# Fitting a helical minibinder to a bacterial MmcQ-like protein

How can a binder cover exposed methionines and a proline while also satisfying the charged and polar side chains around them? That is the problem this site on a bacterial MmcQ-like protein poses for an 86-residue minibinder. Every structure and binding effect here is computed rather than measured.

Target sequence: MDFLSTQKYILNKHQAKEMFPSGPDMAVYKVCHKMFATLTAEGGVPRVSLKCDPDLALQLREQYPAVRPGFQMNKKHWNTIILDGSVPSAQIQRMIDHSYQLIVDNLPTADRDRLLAAKP

Starting binder: SELLELMKELQRNQKLSDELHKRFSKVLEKAFKNASPDTKKAIIVFAKQLLRIYIRSQDDVKPDEETIKMIKEYEKLAEKLVKLIQ

This is the structural model for those sequences.
Amino acid sequence: MDFLSTQKYILNKHQAKEMFPSGPDMAVYKVCHKMFATLTAEGGVPRVSLKCDPDLALQLREQYPAVRPGFQMNKKHWNTIILDGSVPSAQIQRMIDHSYQLIVDNLPTADRDRLLAAKP
Amino acid sequence: SELLELMKELQRNQKLSDELHKRFSKVLEKAFKNASPDTKKAIIVFAKQLLRIYIRSQDDVKPDEETIKMIKEYEKLAEKLVKLIQ
């Protein structure tokens, strides 16, 4: 997946919001004010960072050289994917879905209820 | 100074909330506008560290040792910057 395809998939998640906390070099993606992804093209090769179950995060790093400990994040709970074409698109999409679901599953009940009630 | 008050709040919370980040950003923008070239370079370094702390603060887990260390080092940068912008 390239930068634009990754961005589009992230933004298609229900109620996903894009923000730029320090200018255009890094995009942050949130659901109910909680970050589930970052996306940057700084340095030429795009990178997406995603929350992950710690045991699964280690397995994915062993399976894919382009999956690294979260860049500038808690390395136990976050992976960074170098979008160099070596990680299949379907796998990147599953990792985006996983990150989103981890965040939604840990929302306060009121926020989750508002999220589920919100129209597409 | 306002920057040191924001820094005290960051130290108490050990997390950089969206609201606190906006307040830091406003103070830095104001200081940057008429700053000398050397002071502008210092503000840029300070702002880059602010982004790093912001990203790490978006995780809901308790601050780890690395985050606490980053905030302590950031306090030292804030003390130096206050002297440059006064």

Binder helices 2 and 3 lie across the site, with H21, L51 and Y54 against target P21, and I55 against target M26, M35 and M73. Binder D18, D59 and D60 form salt bridges with target K30, K51 and K34, respectively. Each mutant is made from and compared with the reference, the best design so far.

## The proline loop and the methionine patch

H21Y/K22I leaves predicted binding about the same, and neither substitution is kept. Binder Y21 rests on target P21 as the histidine does and adds a hydrogen bond to its backbone, while position 22 has no lasting contact. Binder I55 loses target M35, which may offset the gain.

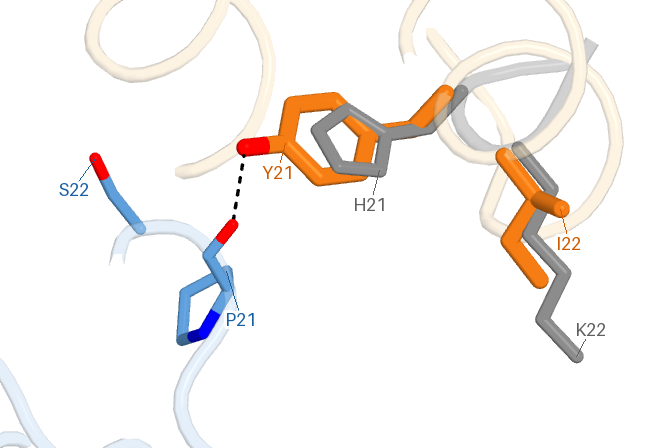
H21Y/K22I beside target P21 and S22, with old side chains gray, new ones orange and target residues blue. Here and below, any dashes link polar atoms that lie close in one sampled model; the text follows the consensus of the predictions, so the two can differ.

D18L/R52L/Y54F/I55R is predicted to bind far worse, and the mutant cannot be placed reliably. It removes two polar partners of target K30 and puts a charge where binder I55 meets the methionines. Either change could be costly.

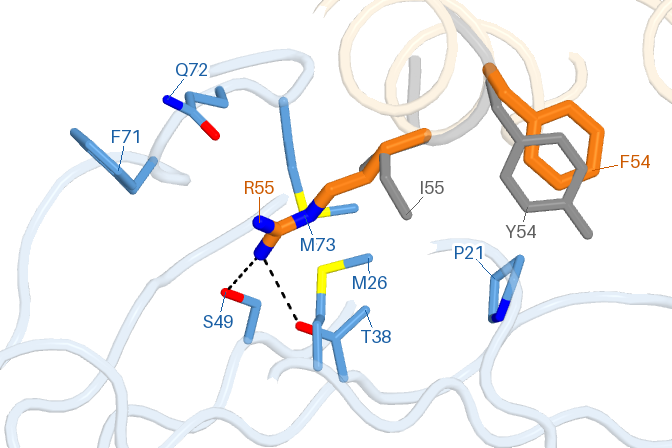
I55R and Y54F with target residues including P21, M26, Q72 and M73.

K48D/L51R weakens predicted binding. Binder L51 gives target P21 and S22 a nonpolar neighbor, whereas K48 has no regular partner. Without a dependable model of the mutant complex, the cause remains open.

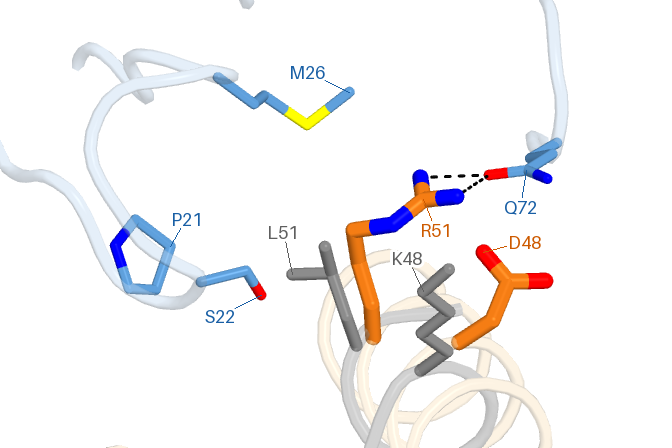
K48D/L51R near target P21, S22, M26 and Q72.

K48D/L51R/I55L is predicted to be tolerated, with no clear gain, so the start remains the reference. Binder R51 forms a salt bridge with target E42, and L55 meets the same methionines as I55. Only I55L separates this mutant from the previous one, suggesting that leucine compensates for the other two substitutions.

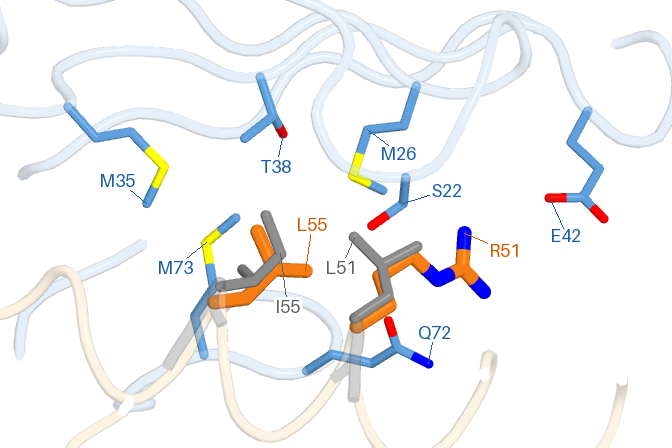
I55L and L51R with target residues including M26, M35, E42 and M73.

S25N/R52A is predicted to bind better and becomes the reference. Binder N25 hydrogen-bonds to the backbone of target P21, which the shorter serine does not engage. Binder A52 retains the contact with target Q72, now joined by binder R56, and binder K48 pairs with target E42. Either substitution could supply the benefit.

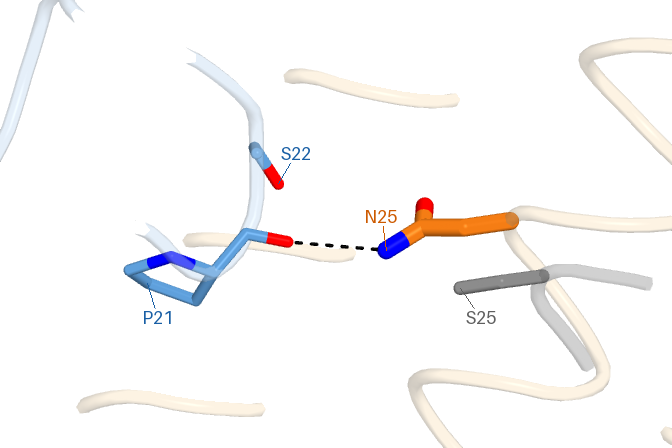
S25N beside target P21 and S22.

I55L alone is predicted to be advantageous and is carried forward. Both isomers touch target M26, M35 and M73, and some contacts elsewhere disappear, including the bridge from binder K48 to target E42. The contacts therefore do not explain the gain. Leucine branches farther from the backbone and generally favors helices, so it may fit this patch more comfortably.

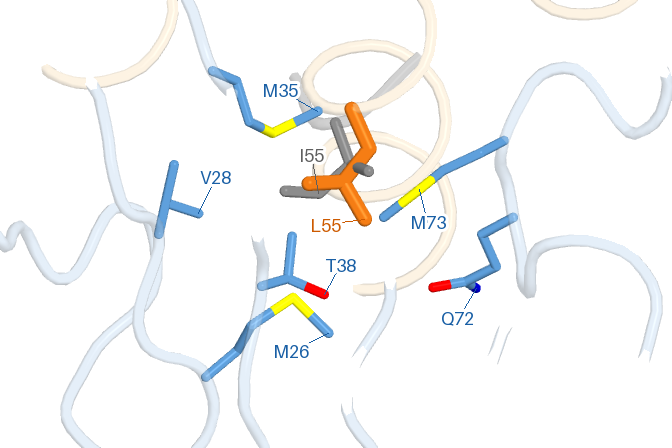
I55L among target M26, V28, M35, T38, Q72 and M73.

H21Y alone is predicted to bind worse and is set aside. The tyrosine lies against target P21 and S22 but lacks the histidine's hydrogen bond to S22. Binder L51 also leaves target S22, and binder Y54 loses its hydrogen bond to target K30, so the larger ring may disturb its neighbors.

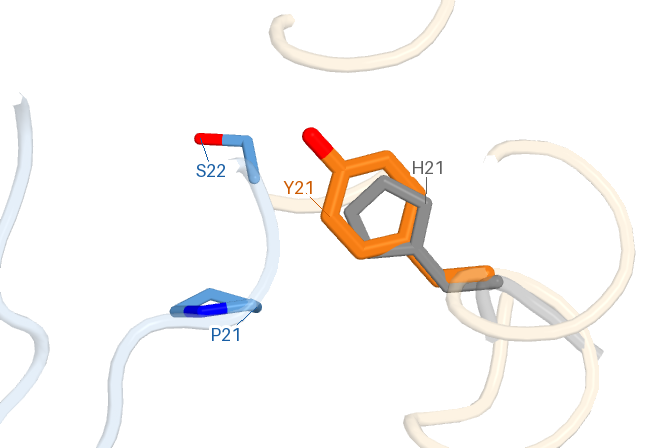
H21Y next to target P21 and S22.

## Around target Q72 and P21

With H21Y/L51R/K83G, predicted binding is stronger, and all three substitutions enter the reference. Where binder L51 touches only target S22, R51 lies along target M26 and Q72, hydrogen-bonds to Q72 and pairs with E42. Arginine plausibly suits this mixed surface because it has a hydrocarbon stem and a charged tip. Binder position 83 stays off the target, and binder Y54 again loses its bond to target K30. Since H21Y alone is unfavorable, the gain seems to depend on its companions.

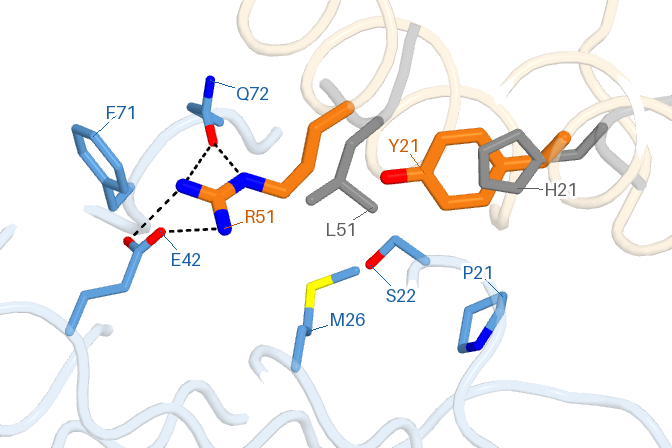
L51R and H21Y with target P21, S22, M26, E42, F71 and Q72.

K48D/K80E is predicted to bind better, and both are kept. Binder D48 preserves the backbone hydrogen bond with target Q72 and adds another bond to that residue, whose amide is a natural donor for a carboxylate. This is the likelier explanation, though binder E80 could contribute without touching the target. In the earlier K48D/L51R/I55L mutant, D48 has no partner, so its role appears to depend on context.

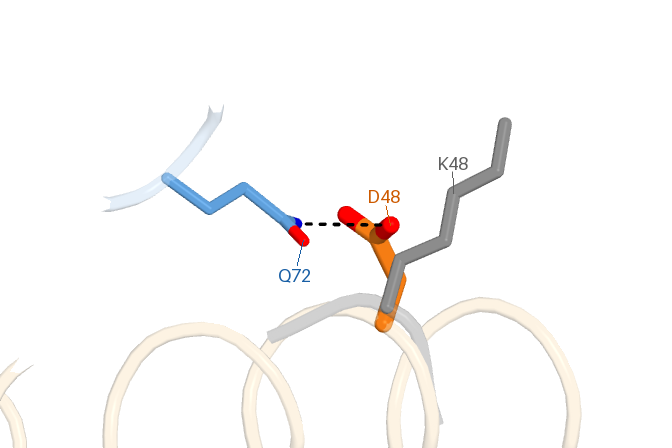
K48D beside target Q72.

Y21A/D48K/V61I is predicted to be severely damaging. Binder A21 only grazes target P21, losing the ring's coverage of P21 and S22. Binder K48 gives up the hydrogen bonds to target Q72, and I61 loses the valine's faint contact with target K34. Loosening the hold on both target loops probably matters most. The bond from binder Y54 to target K30 returns without rescuing the mutant.

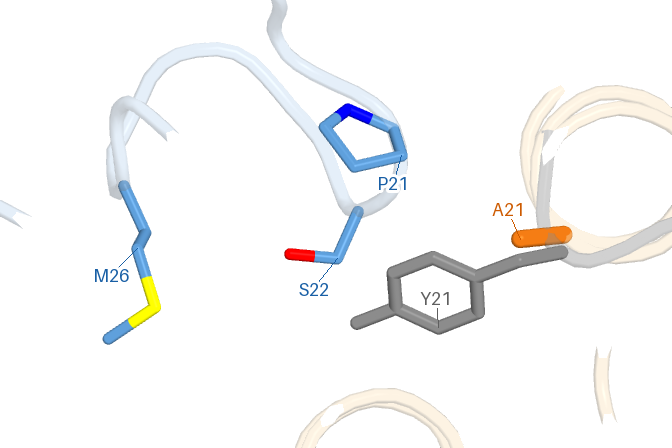
Y21A near target P21, S22 and M26.

## The rim and the supporting helices

Predicted binding strengthens with K22I/A42K/M70I/L77N, the new reference. Of these binder positions, only 22 touches the target, at P21, where isoleucine may match the nonpolar ring better than lysine. However, K22I is also part of an earlier neutral mutant, where it makes no lasting contact, and the other substitutions could act through the fold. The gain comes even though binder R56 now approaches the like charge of target K75.

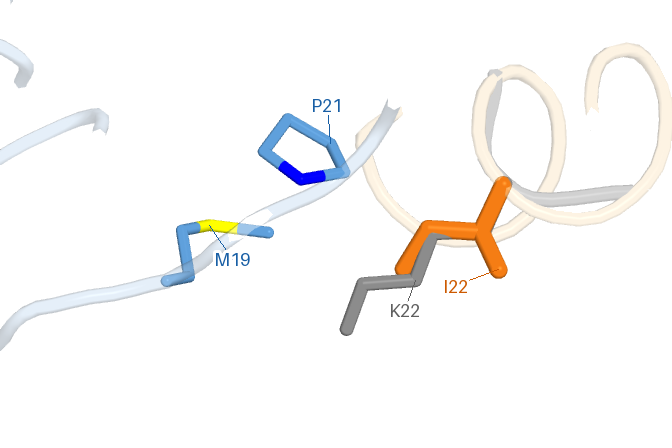
K22I beside target M19 and P21.

S17T/A47K/E65P is predicted to be neutral and is not retained. None of these binder positions engages the target before or after, which fits the result.

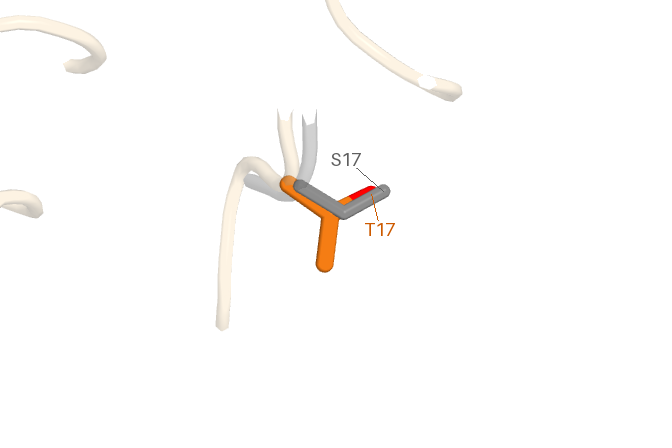
S17T, with no target residue near enough to draw.

## Helix 3 and its surroundings

R51K/A52E/R56I/D60G is predicted to bind worse. Binder K51 preserves the arginine's polar bonds to target E42 and Q72 but no longer packs against Q72, which binder E52 still touches. Binder I56 removes the charge near target K75 but forfeits a hydrogen bond to the backbone of target M73, and binder G60 cannot pair with target K34. These losses probably outweigh any relief from repulsion.

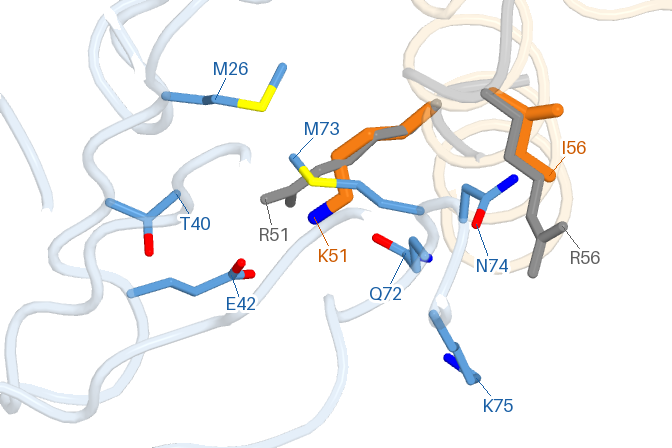
R51K and R56I with target residues including E42, Q72, M73 and K75.

E29D/L81V/V82A makes little difference to predicted binding, so the reference stands. All three binder side chains shrink, and neither the old nor the new ones have a persistent target contact.

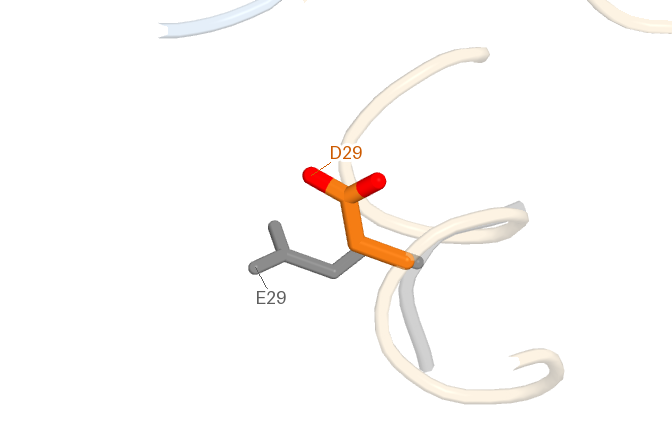
E29D, with no target residue within drawing range.

For D48S/L55I, predicted binding is much weaker. Binder S48 scarcely reaches target Q72, and binder R51 lets go of it too. Binder I55 keeps target Q72 and M73 but loses M26 and M35. This agrees with the earlier preference for leucine, although the cost cannot be divided between the substitutions.

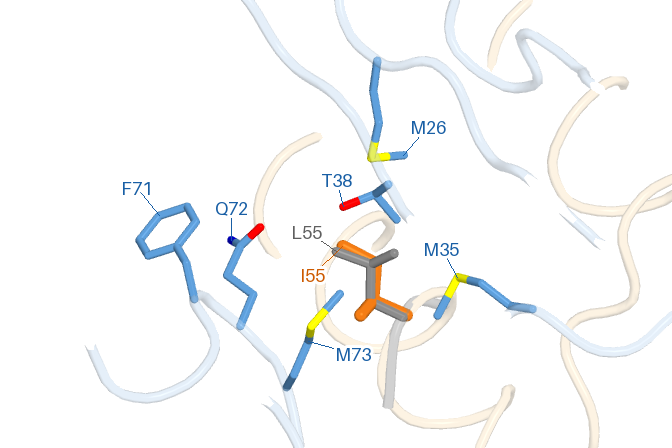
L55I among target M26, M35, T38, F71, Q72 and M73.

D18E/A52S/L55A/D60E is predicted to be highly damaging, and no trustworthy bound arrangement emerges. Alanine is probably too short to replace binder L55 against the methionines. Lengthening binder D18 and D60 may also misalign their salt bridges to target K30 and K34, despite preserving charge.

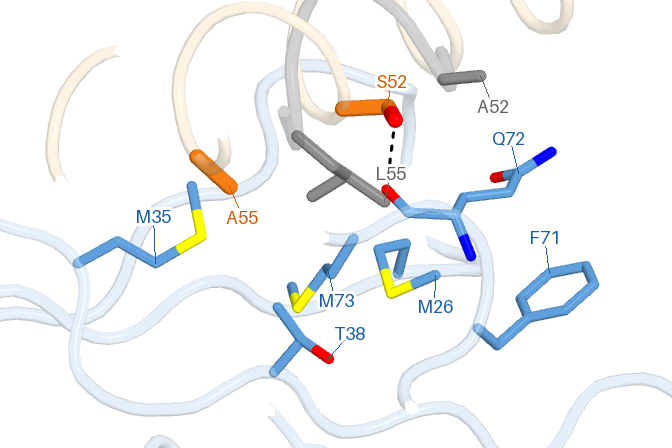
L55A and A52S with target residues including M26, M35, Q72 and M73.

R51Q/A52E/Q58N is predicted to bind far worse, and its position on the target is uncertain. Judging from the reference, binder Q51 lacks the charge to pair with target E42, E52 adds an acid near binder D48, and binder N58 may fall short of target K30 and M35.

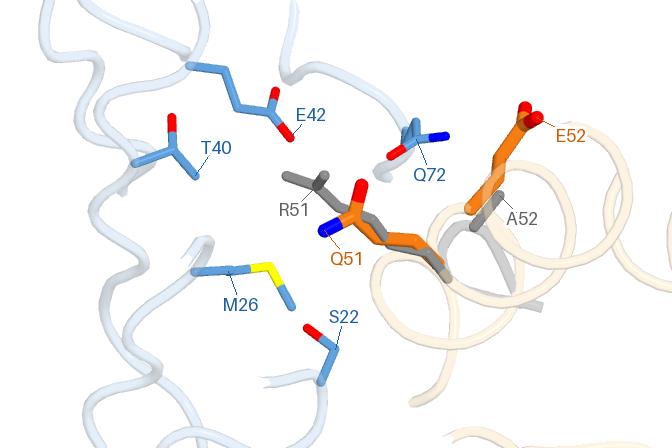
R51Q and A52E, laid onto the reference pose, with target S22, M26, T40, E42 and Q72.

## The interface as a whole

The best design carries H21Y/K22I/N-for-serine at 25 (S25N) in helix 2, A42K/K48D/L51R/R52A/I55L in helix 3, and M70I/L77N/K80E/K83G in helix 4. It is predicted to bind far better than the start, with a confidently modelled interface.

Final binder: SELLELMKELQRNQKLSDELYIRFNKVLEKAFKNASPDTKKKIIVFADQLRAIYLRSQDDVKPDEETIKIIKEYEKNAEELVGLIQ

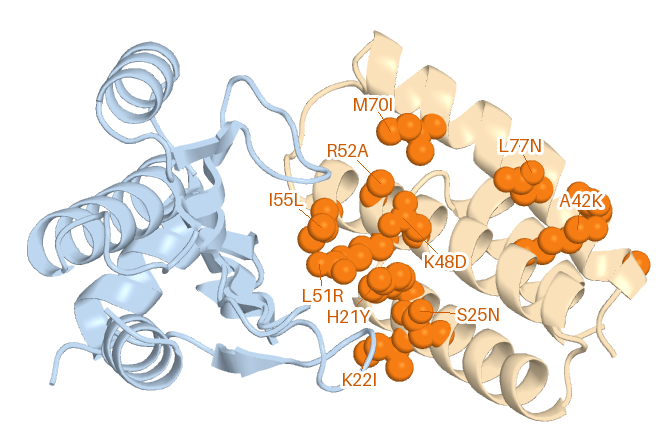
The final complex, with the target pale blue, the binder pale orange and side chains that differ from the start as orange spheres.

The predictions favor a nonpolar center with well-matched polar partners around it. The clearest preference is for leucine at binder position 55, against target M26, M35 and M73. Beside it, the favored combination has arginine at 51 reaching target E42 and Q72, with aspartate at 48 and alanine at 52 also meeting Q72. On helix 2, binder Y21 and I22 cover target P21 while binder N25 bonds to its backbone. These choices are supported only in combination, and the tyrosine is unfavorable when introduced alone.

At the edge, the models favor retaining binder D18, D59 and D60 opposite target K30, K51 and K34, along with binder Q58 at target K30 and binder R56 at target M73. They disfavor combinations that shrink or charge position 55, strip the ring from position 21, or remove the partners of target Q72, E42 and K34. Several positions away from the interface are predicted to tolerate substitution.